# Designing an antibody Fv against an Enterococcus protein

Our target was a 4'-phosphopantetheinyl transferase domain-containing protein from Enterococcus.

Target sequence: MLHQVINILKEQTGIETTEKDWGFESVTAEREELDPAIIQISKTELPSLVMTHLFVYVDQELGKDYVVYFLTDINSEHEFTRGLLIEGKLQWDLNGGSHD

Starting Fv, numbered sequentially along each chain: VH: DVQLQESGPSLVKPSQTLSLTCSVTGDLLALYNWSWIRKFPGNRLEYMGYVFGTIAKDYNPSLKSRISITRDTSKNQYYLDLNSVTTEDTATYYCANVLSYYWGQGTLVTVSA VL: DIVLTQSPATLSVTPGNSVSLSCRASQSVSNDLHWYQQKSHESPRLLIKYASTLDSGIPSRFRGRGRGTRFRLSINSVETEDFGMYFCQQGYVLRQTFGGGTKLEIK

A model of the two together, with the target as the first chain:
């Protein structure tokens, strides 16, 4: 998953990072807890509980954050969607592509 | 290690806005789950709200019309704004990343005329 | 919301005796149930994570167990520094919630 995160950032922004640059949190969420303005996937495509994986890189010089998220099933490795946020704005996702 | 410190006024008048700052120090904002929690007189803890990497954000329904949690990544700070306070909002306020068990020291805020 | 119900609300105990505190969840939280101690004017101190794992530096007289909806915290041979509030907290979903607390006080 982290190798994919590094590649997503590089492909979408040209920024190269290593494993040391990224923080990681993963937690089960109720689908109603997810922000539908950001996670652009139909709630009918999500089970009531989803595993959320959040990878965060902060560019210390610019003070910008880069977030790569994955939504997966809690019982399998099935992935519903993934996306890249820059300063909290969705830049790219698996369903809609680039949003800039 | 990550350290959290709350700052803001210790006394606020009814109907005003309570504004608190959580300053984060240590190794990055790598952990993006930040919560505000308060402890009332009588020792009850109340979860106020959280943000999780902008993909999720939620507020306690009892506070939803009055609360805002925001961040400034360049300053490594999270903010709590609670509008239209009453004496029932007197509490010790904590910022926390509960998933990683980091808590601030807490700041007592008294709401009094 | 996942509601956590702690009982009893207050425990009075003579130092040297043992106690057990209960936390019940309104739905399964698997083992994502954590125990905190809080003394007056202090921040919550993590005691036990994931139902049964002692945090670093916590005395072995503290013991947690449970899974799903029913959890217990035990303190063998209570010491005077153990008096204070005890809270359970679930981390199973993003909207984390706390129990109402159990006050442990000297008898």
């Amino acid at each position: 998953m982290l190798h994919q995160v590094i590649n997503i950032l590089k492909e979408q922004t040209g920024i190269e990072t290593t494993e040391k640059d990224w923080g990681f949190e993963s937690v089960t969420a109720e689908r109603e807890e997810l922000d539908p303005a950001i996670i652009q996937i139909s709630k009918t495509e999500l089970p009531s509980l989803v595993m959320t994986h959040l990878f965060v890189y902060v560019d210390q010089e610019l003070g910008k954050d880069y977030v790569v998220y994955f939504l997966t099933d809690i019982n399998s490795e099935h992935e519903f969607t993934r996306g890249l946020l820059i300063e909290g704005k969705l830049q790219w996702d698996l369903n809609g592509g680039s949003h800039d | 290690d990550v350290q959290l410190q709350e700052s803001g006024p210790s006394l606020v008048k009814p109907s005003q806005t309570l504004s608190l700052t959580c300053s984060v120090t240590g190794d990055l904002l790598a952990l993006y789950n930040w919560s505000w929690i308060r402890k009332f007189p009588g020792n009850r803890l109340e979860y106020m709200g959280y943000v999780f990497g902008t993909i999720a954000k939620d507020y306690n329904p009892s506070l939803k019309s009055r609360i805002s949690i925001t961040r400034d990544t360049s300053k490594n700070q999270y903010y709590l704004d609670l509008n239209s306070v009453t004496t029932e909002d007197t509490a010790t306020y904590y910022c926390a990343n509960v998933l990683s068990y980091y808590w601030g020291q807490g700041t007592l805020v008294t709401v009094s005329a | 919301d996942i509601v956590l119900t702690q009982s009893p609300a207050t425990l009075s105990v003579t130092p040297g005796n043992s106690v057990s505190l209960s936390c019940r969840a309104s739905q399964s939280v698997s083992n994502d149930l954590h125990w905190y101690q809080q003394k007056s004017h202090e921040s919550p101190r993590l005691l036990i994570k994931y139902a049964s794992t002692l945090d670093s530096g916590i005395p072995s007289r503290f013991r947690g167990r449970g899974r799903g909806t029913r959890f217990r915290l035990s303190i063998n041979s209570v010491e005077t520094e153990d008096f204070g509030m005890y809270f359970c907290q679930q981390g199973y979903v993003l909207r984390q919630t706390f129990g109402g607390g159990t006050k442990l006080e000297i008898k």

All structures and outcomes came from computer predictions, not from measurements.

## The heavy chain's first and second loops

We began with heavy L28V, and the binder was predicted to hold the target about as tightly as before. In CDR-H1, the leucine had no steady partner, while valine rested against target V58. That contact brought no clear benefit, so the starting design remained the parent, the best design so far.

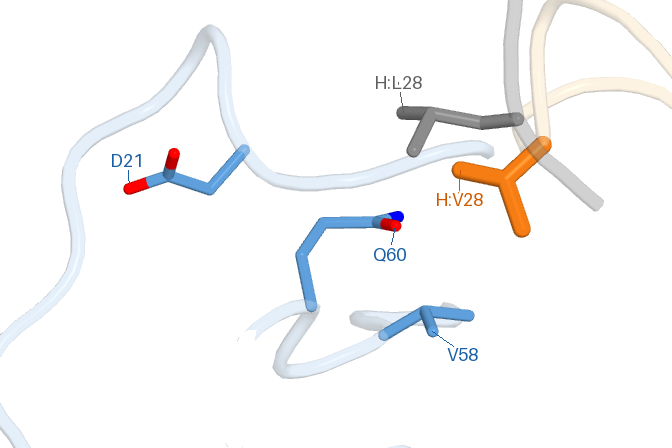
Heavy L28V, with the old side chain gray, the new one orange, and target D21, V58 and Q60 blue. These views use one predicted model apiece and draw its polar contacts as dashes; some don't hold up in repeat predictions, and the text doesn't count them.

Carrying heavy T54S, the binder was expected to attach with about equal firmness. Both side chains at this CDR-H2 position lay against target G88, suggesting that threonine's extra methyl group mattered little. The parent kept threonine.

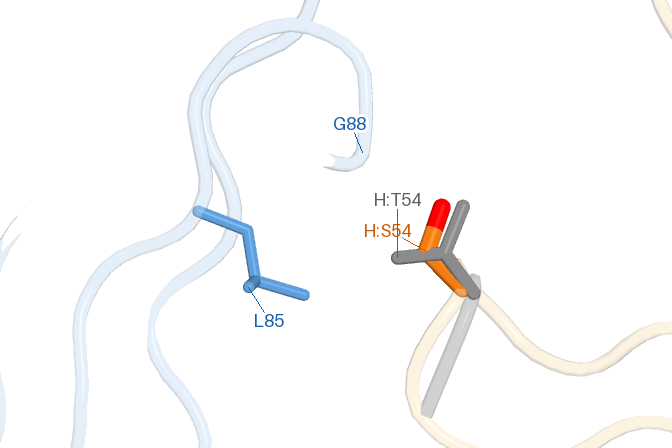
Heavy T54S beside target L85 and G88.

Next door came heavy G53Y, and the prediction was tighter binding than the parent's. Glycine had only grazed target L54 and L85. Tyrosine settled against target L54, D65, V67, L85 and G88, hydrogen bonding to D65 and the G88 backbone. Heavy Y32 meanwhile lost its hold on target D65. The new ring probably filled a greasy hollow whose polar rim suited its hydroxyl. This became the parent.

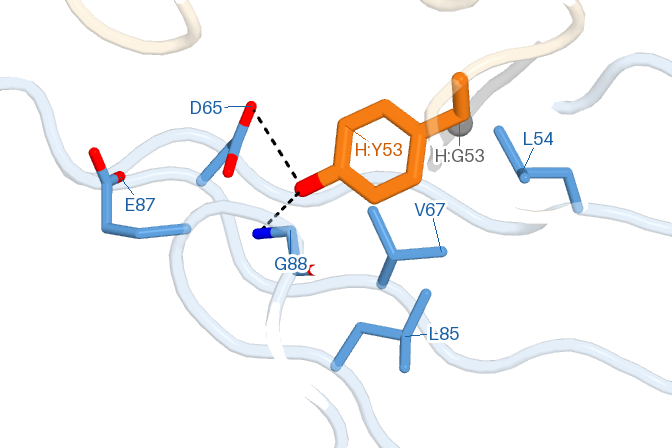
Heavy G53Y among target L54, D65, V67, L85 and G88.

With heavy Y53I, predicted binding weakened sharply. The complex could not be modelled with confidence, so there were no new contacts to read. Isoleucine lacks tyrosine's reach and hydroxyl, which may explain the loss. Tyrosine stayed.

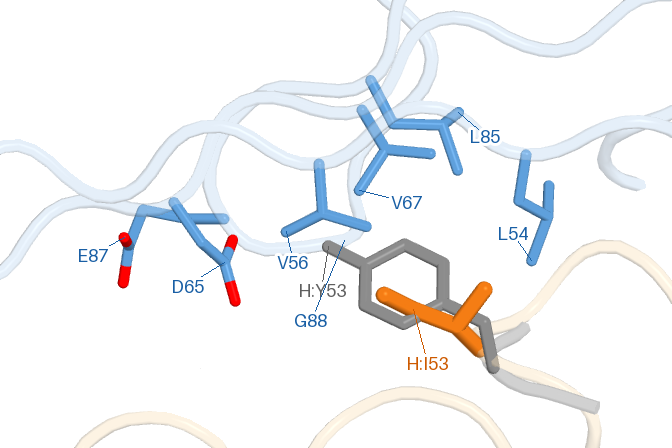
Heavy Y53I with target L54, D65, V67 and G88.

With heavy I55W, the modelled binder appeared to hold the target far less tightly. In CDR-H2, isoleucine had nestled among target I39, T52, L54, Y69 and L85, its backbone bonded to that of target D35. Tryptophan gave no reliable placement, plausibly because it was too bulky for this pocket, and was dropped.

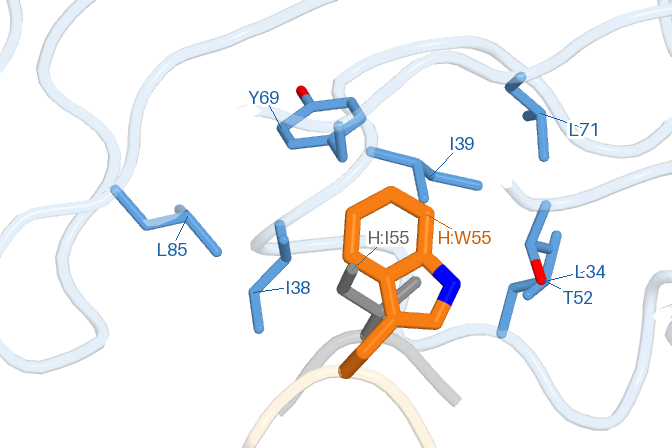
Heavy I55W with target I39, T52, Y69 and L85.

Carrying heavy Y32L, the binder was predicted to attach more firmly. Like tyrosine, leucine at this CDR-H1 position touched target L54 and V56 and made a backbone hydrogen bond to target E25. Elsewhere, heavy S74 reached target G63, while heavy I55 lost target Y69 and L85. The contacts did not clearly explain the gain, though a smaller side chain may have fitted better now that heavy Y53 engaged target D65. Leucine was carried forward.

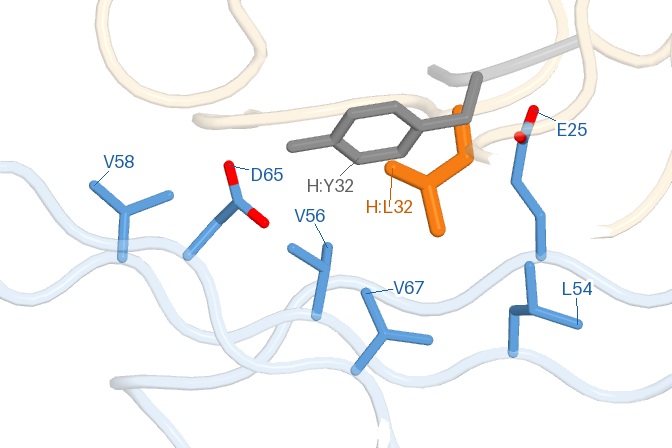
Heavy Y32L near target E25, L54, V56 and D65.

## The hollow between target D65 and G88

The next step, heavy Y53R, was computed to bind far more loosely than the parent. Tyrosine had bridged target D65 and the G88 backbone while lying against target V67 and L85. Arginine could in principle pair with the aspartate, but no trustworthy arrangement emerged, and the parent stood.

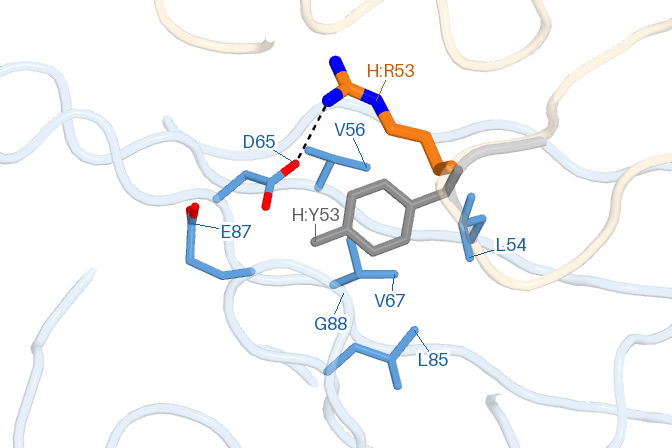
Heavy Y53R with target D65, V67, L85 and G88.

With heavy Y53K, predicted binding also fell steeply. Again the binder's placement was too uncertain to show what replaced tyrosine's contacts. A flexible, charged chain seemed a poor substitute for a ring beside target V67 and L85, so lysine was discarded.

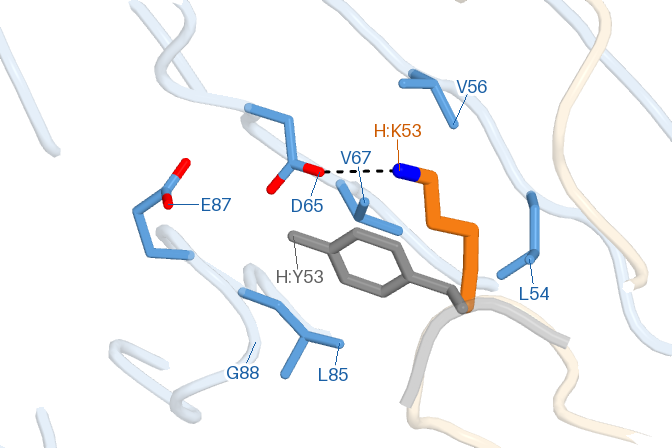
Heavy Y53K with target D65, V67, L85 and E87.

With heavy Y53A, the binder appeared much less tightly bound in the prediction. Alanine touched only target L54, giving up the bonds to target D65 and G88, and the backbones of heavy L32 and N33 let go of target E25. A methyl group presumably left the hollow mostly empty. The parent was unchanged.

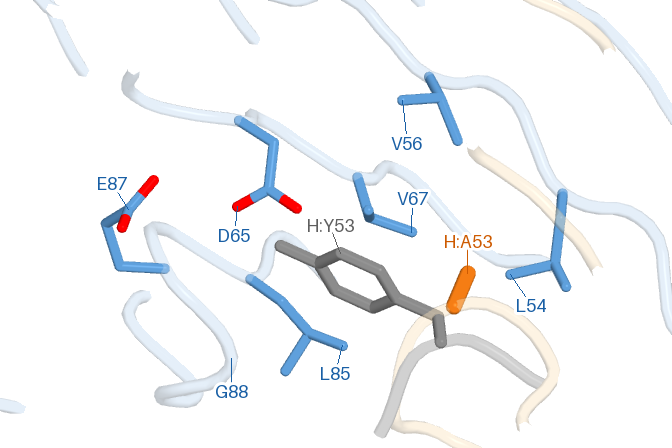
Heavy Y53A with target L54, D65 and G88.

Carrying heavy Y53W, the binder was expected to attach far less firmly. Tryptophan still hydrogen bonded to target D65, but lay against target V56 and V58 instead of V67, L85 and G88. So an aromatic ring alone was apparently not enough. Of the residues tried here, only tyrosine was seen to span the hollow, and it stayed.

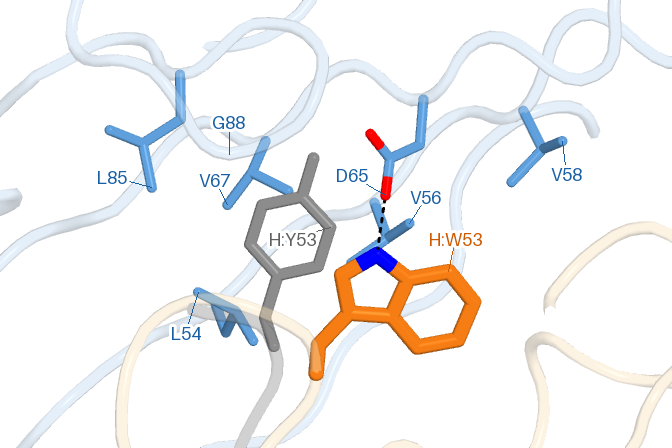
Heavy Y53W with target V56, V58, D65 and G88.

## Along the target from E25 to E33

Heavy N33D was predicted to bind more loosely than the parent. This CDR-H1 asparagine had bonded through its backbone to target E25. Aspartate made no steady contact, and heavy L32 lost its own bond to that glutamate. Repulsion between the acids was a plausible cause, and asparagine was retained.

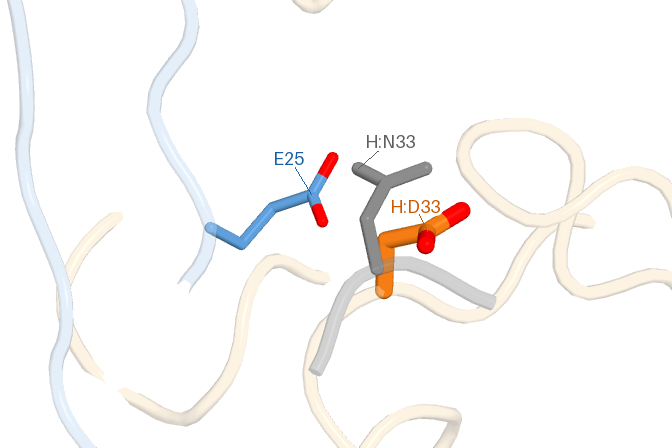
Heavy N33D beside target E25.

With light L94S, computed binding improved. In CDR-L3, leucine had leaned on target V27 and A29. Serine instead hydrogen bonded to target E33 and the T28 backbone, and restored a backbone pairing with target T28 seen in the starting design. Heavy N33 and Y50 now touched target V27, although heavy T73 and S74 lost contacts. A small polar residue seemed to suit this strand's available backbone groups, and it joined the parent.

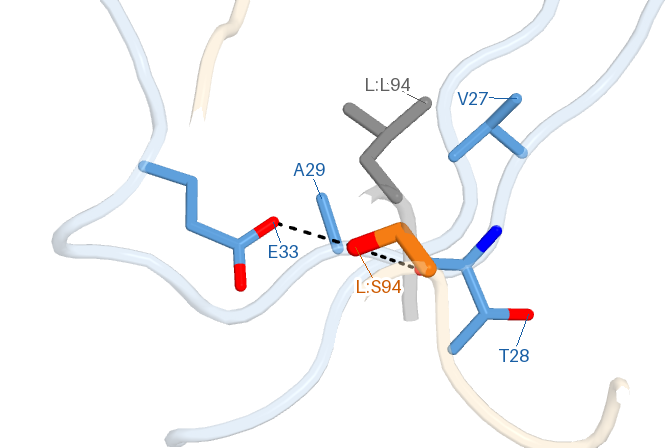
Light L94S with target V27, T28, A29 and E33.

With heavy D58G, the modelled binder appeared to hold on about as tightly. The CDR-H2 aspartate had pressed against target E33, a like charge. Glycine scarcely reached it, and light R95 gained salt bridges to target E30 and E33. Lost packing or added flexibility may have offset the better electrostatics. The parent kept aspartate.

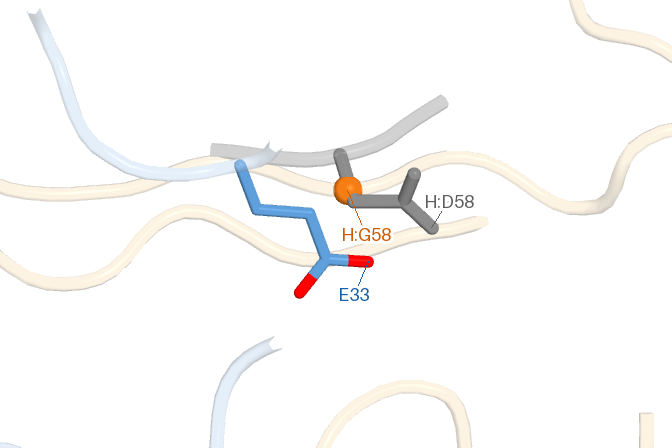
Heavy D58G beside target E33.

## The heavy loops against the target's strands

Carrying heavy A30G, the binder was predicted to attach more firmly. In CDR-H1, alanine had rested on target G23 and F24. Glycine only brushed that surface, but neighbouring heavy L29 gained contact with target V56. Perhaps removing the methyl group let the loop settle more comfortably. The mutation was carried forward.

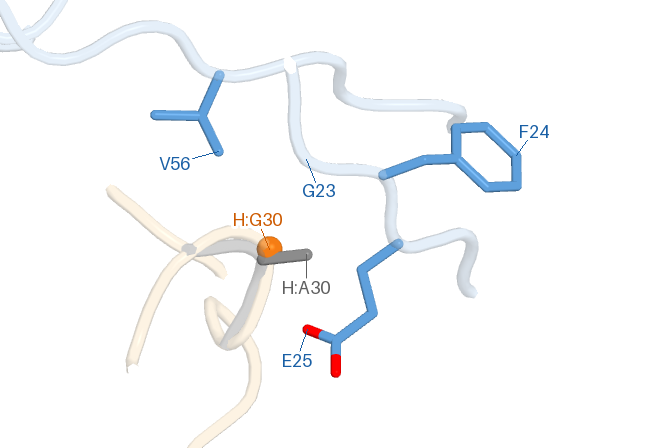
Heavy A30G with target G23, F24, E25 and V56.

Heavy I55V came out roughly level with the parent in predicted binding. Valine kept the backbone bond to target D35 and the contacts with target I39 and L54, but lost those with I38, T52 and Y69. The retained contacts apparently sufficed, though isoleucine remained in the parent.

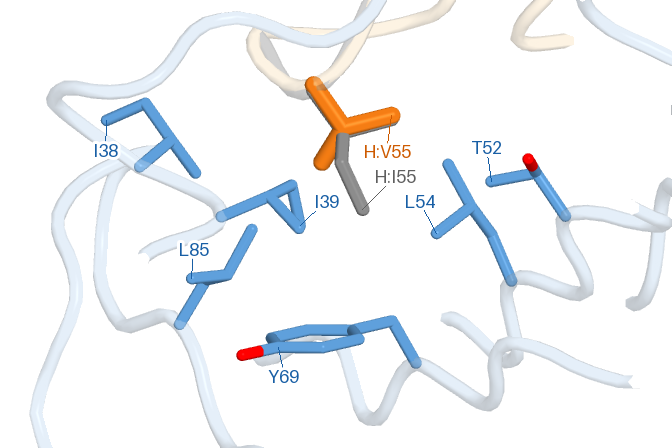
Heavy I55V among target I38, I39, T52, L54 and Y69.

With heavy K57R, computed binding held about steady. Either residue at this CDR-H2 position paired backbone to backbone with target E33, which probably made the choice of basic side chain unimportant. Lysine stayed.

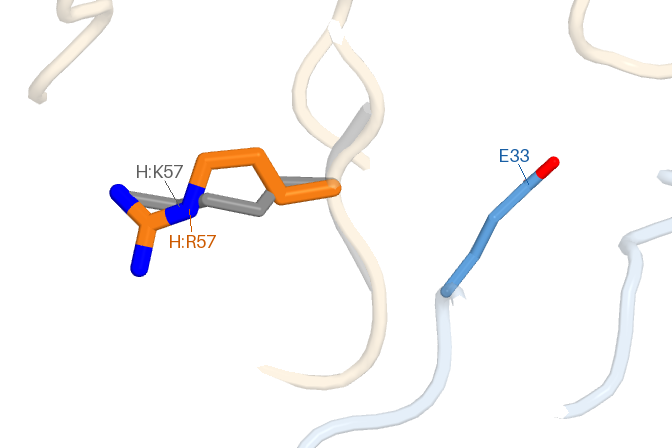
Heavy K57R beside target E33.

With heavy N33D, now made on the newer parent, the binder was again predicted to bind less tightly. This time the backbone bond to target E25 survived, while the contact with target V27 disappeared. A broken bond therefore could not explain both results, whereas an unfavorable charge near target E25 could. The mutation was not kept.

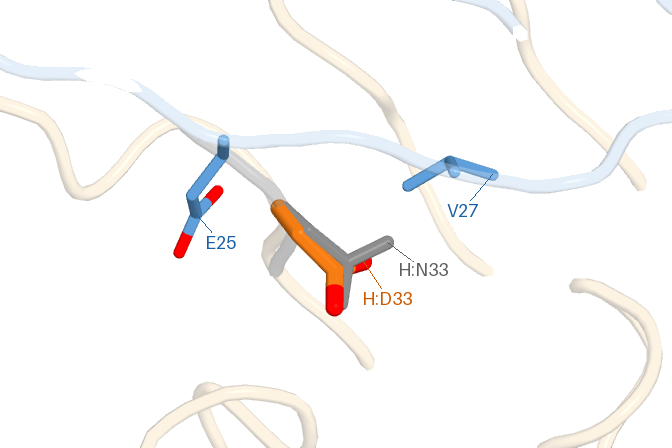
Heavy N33D with target E25 and V27.

## The whole interface

The best design combined heavy A30G, Y32L and G53Y with light L94S. It was predicted to bind far better than the starting design, and its interface was modelled with confidence.

Final sequence: VH: DVQLQESGPSLVKPSQTLSLTCSVTGDLLGLLNWSWIRKFPGNRLEYMGYVFYTIAKDYNPSLKSRISITRDTSKNQYYLDLNSVTTEDTATYYCANVLSYYWGQGTLVTVSA VL: DIVLTQSPATLSVTPGNSVSLSCRASQSVSNDLHWYQQKSHESPRLLIKYASTLDSGIPSRFRGRGRGTRFRLSINSVETEDFGMYFCQQGYVSRQTFGGGTKLEIK

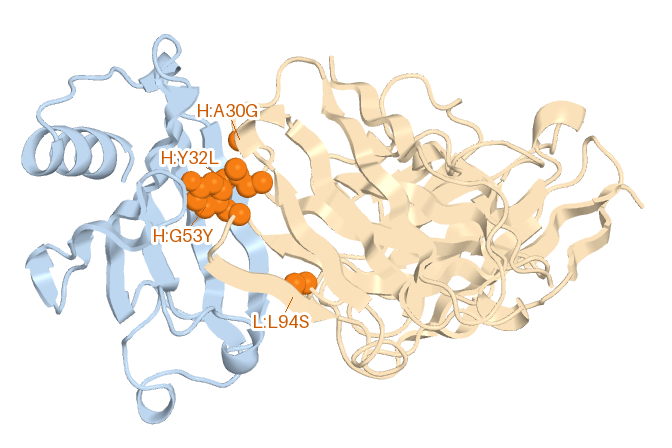
The final complex, with the target pale blue, the binder pale orange, and side chains that differ from the start as orange spheres.

So what did this target want? Above all, the predictions favored tyrosine at heavy 53, lying against target L54, V67 and L85 and bonding to D65 and the G88 backbone. At heavy 55 they favored isoleucine or valine. Heavy F52 also covered the target's strands, though it was never varied.

Around that core, they preferred leucine to tyrosine at heavy 32, glycine to alanine at heavy 30, and neutral asparagine at heavy 33, with the loop's backbone bonded to target E25. At light 94 they favored a small, hydrogen-bonding serine facing target T28 and E33. The mutations tried at heavy 28, 54, 57 and 58 made little difference.

The changes to avoid, by these predictions, were replacing the tyrosine at heavy 53, putting something as bulky as tryptophan at heavy 55, and placing an acid at heavy 33 beside target E25.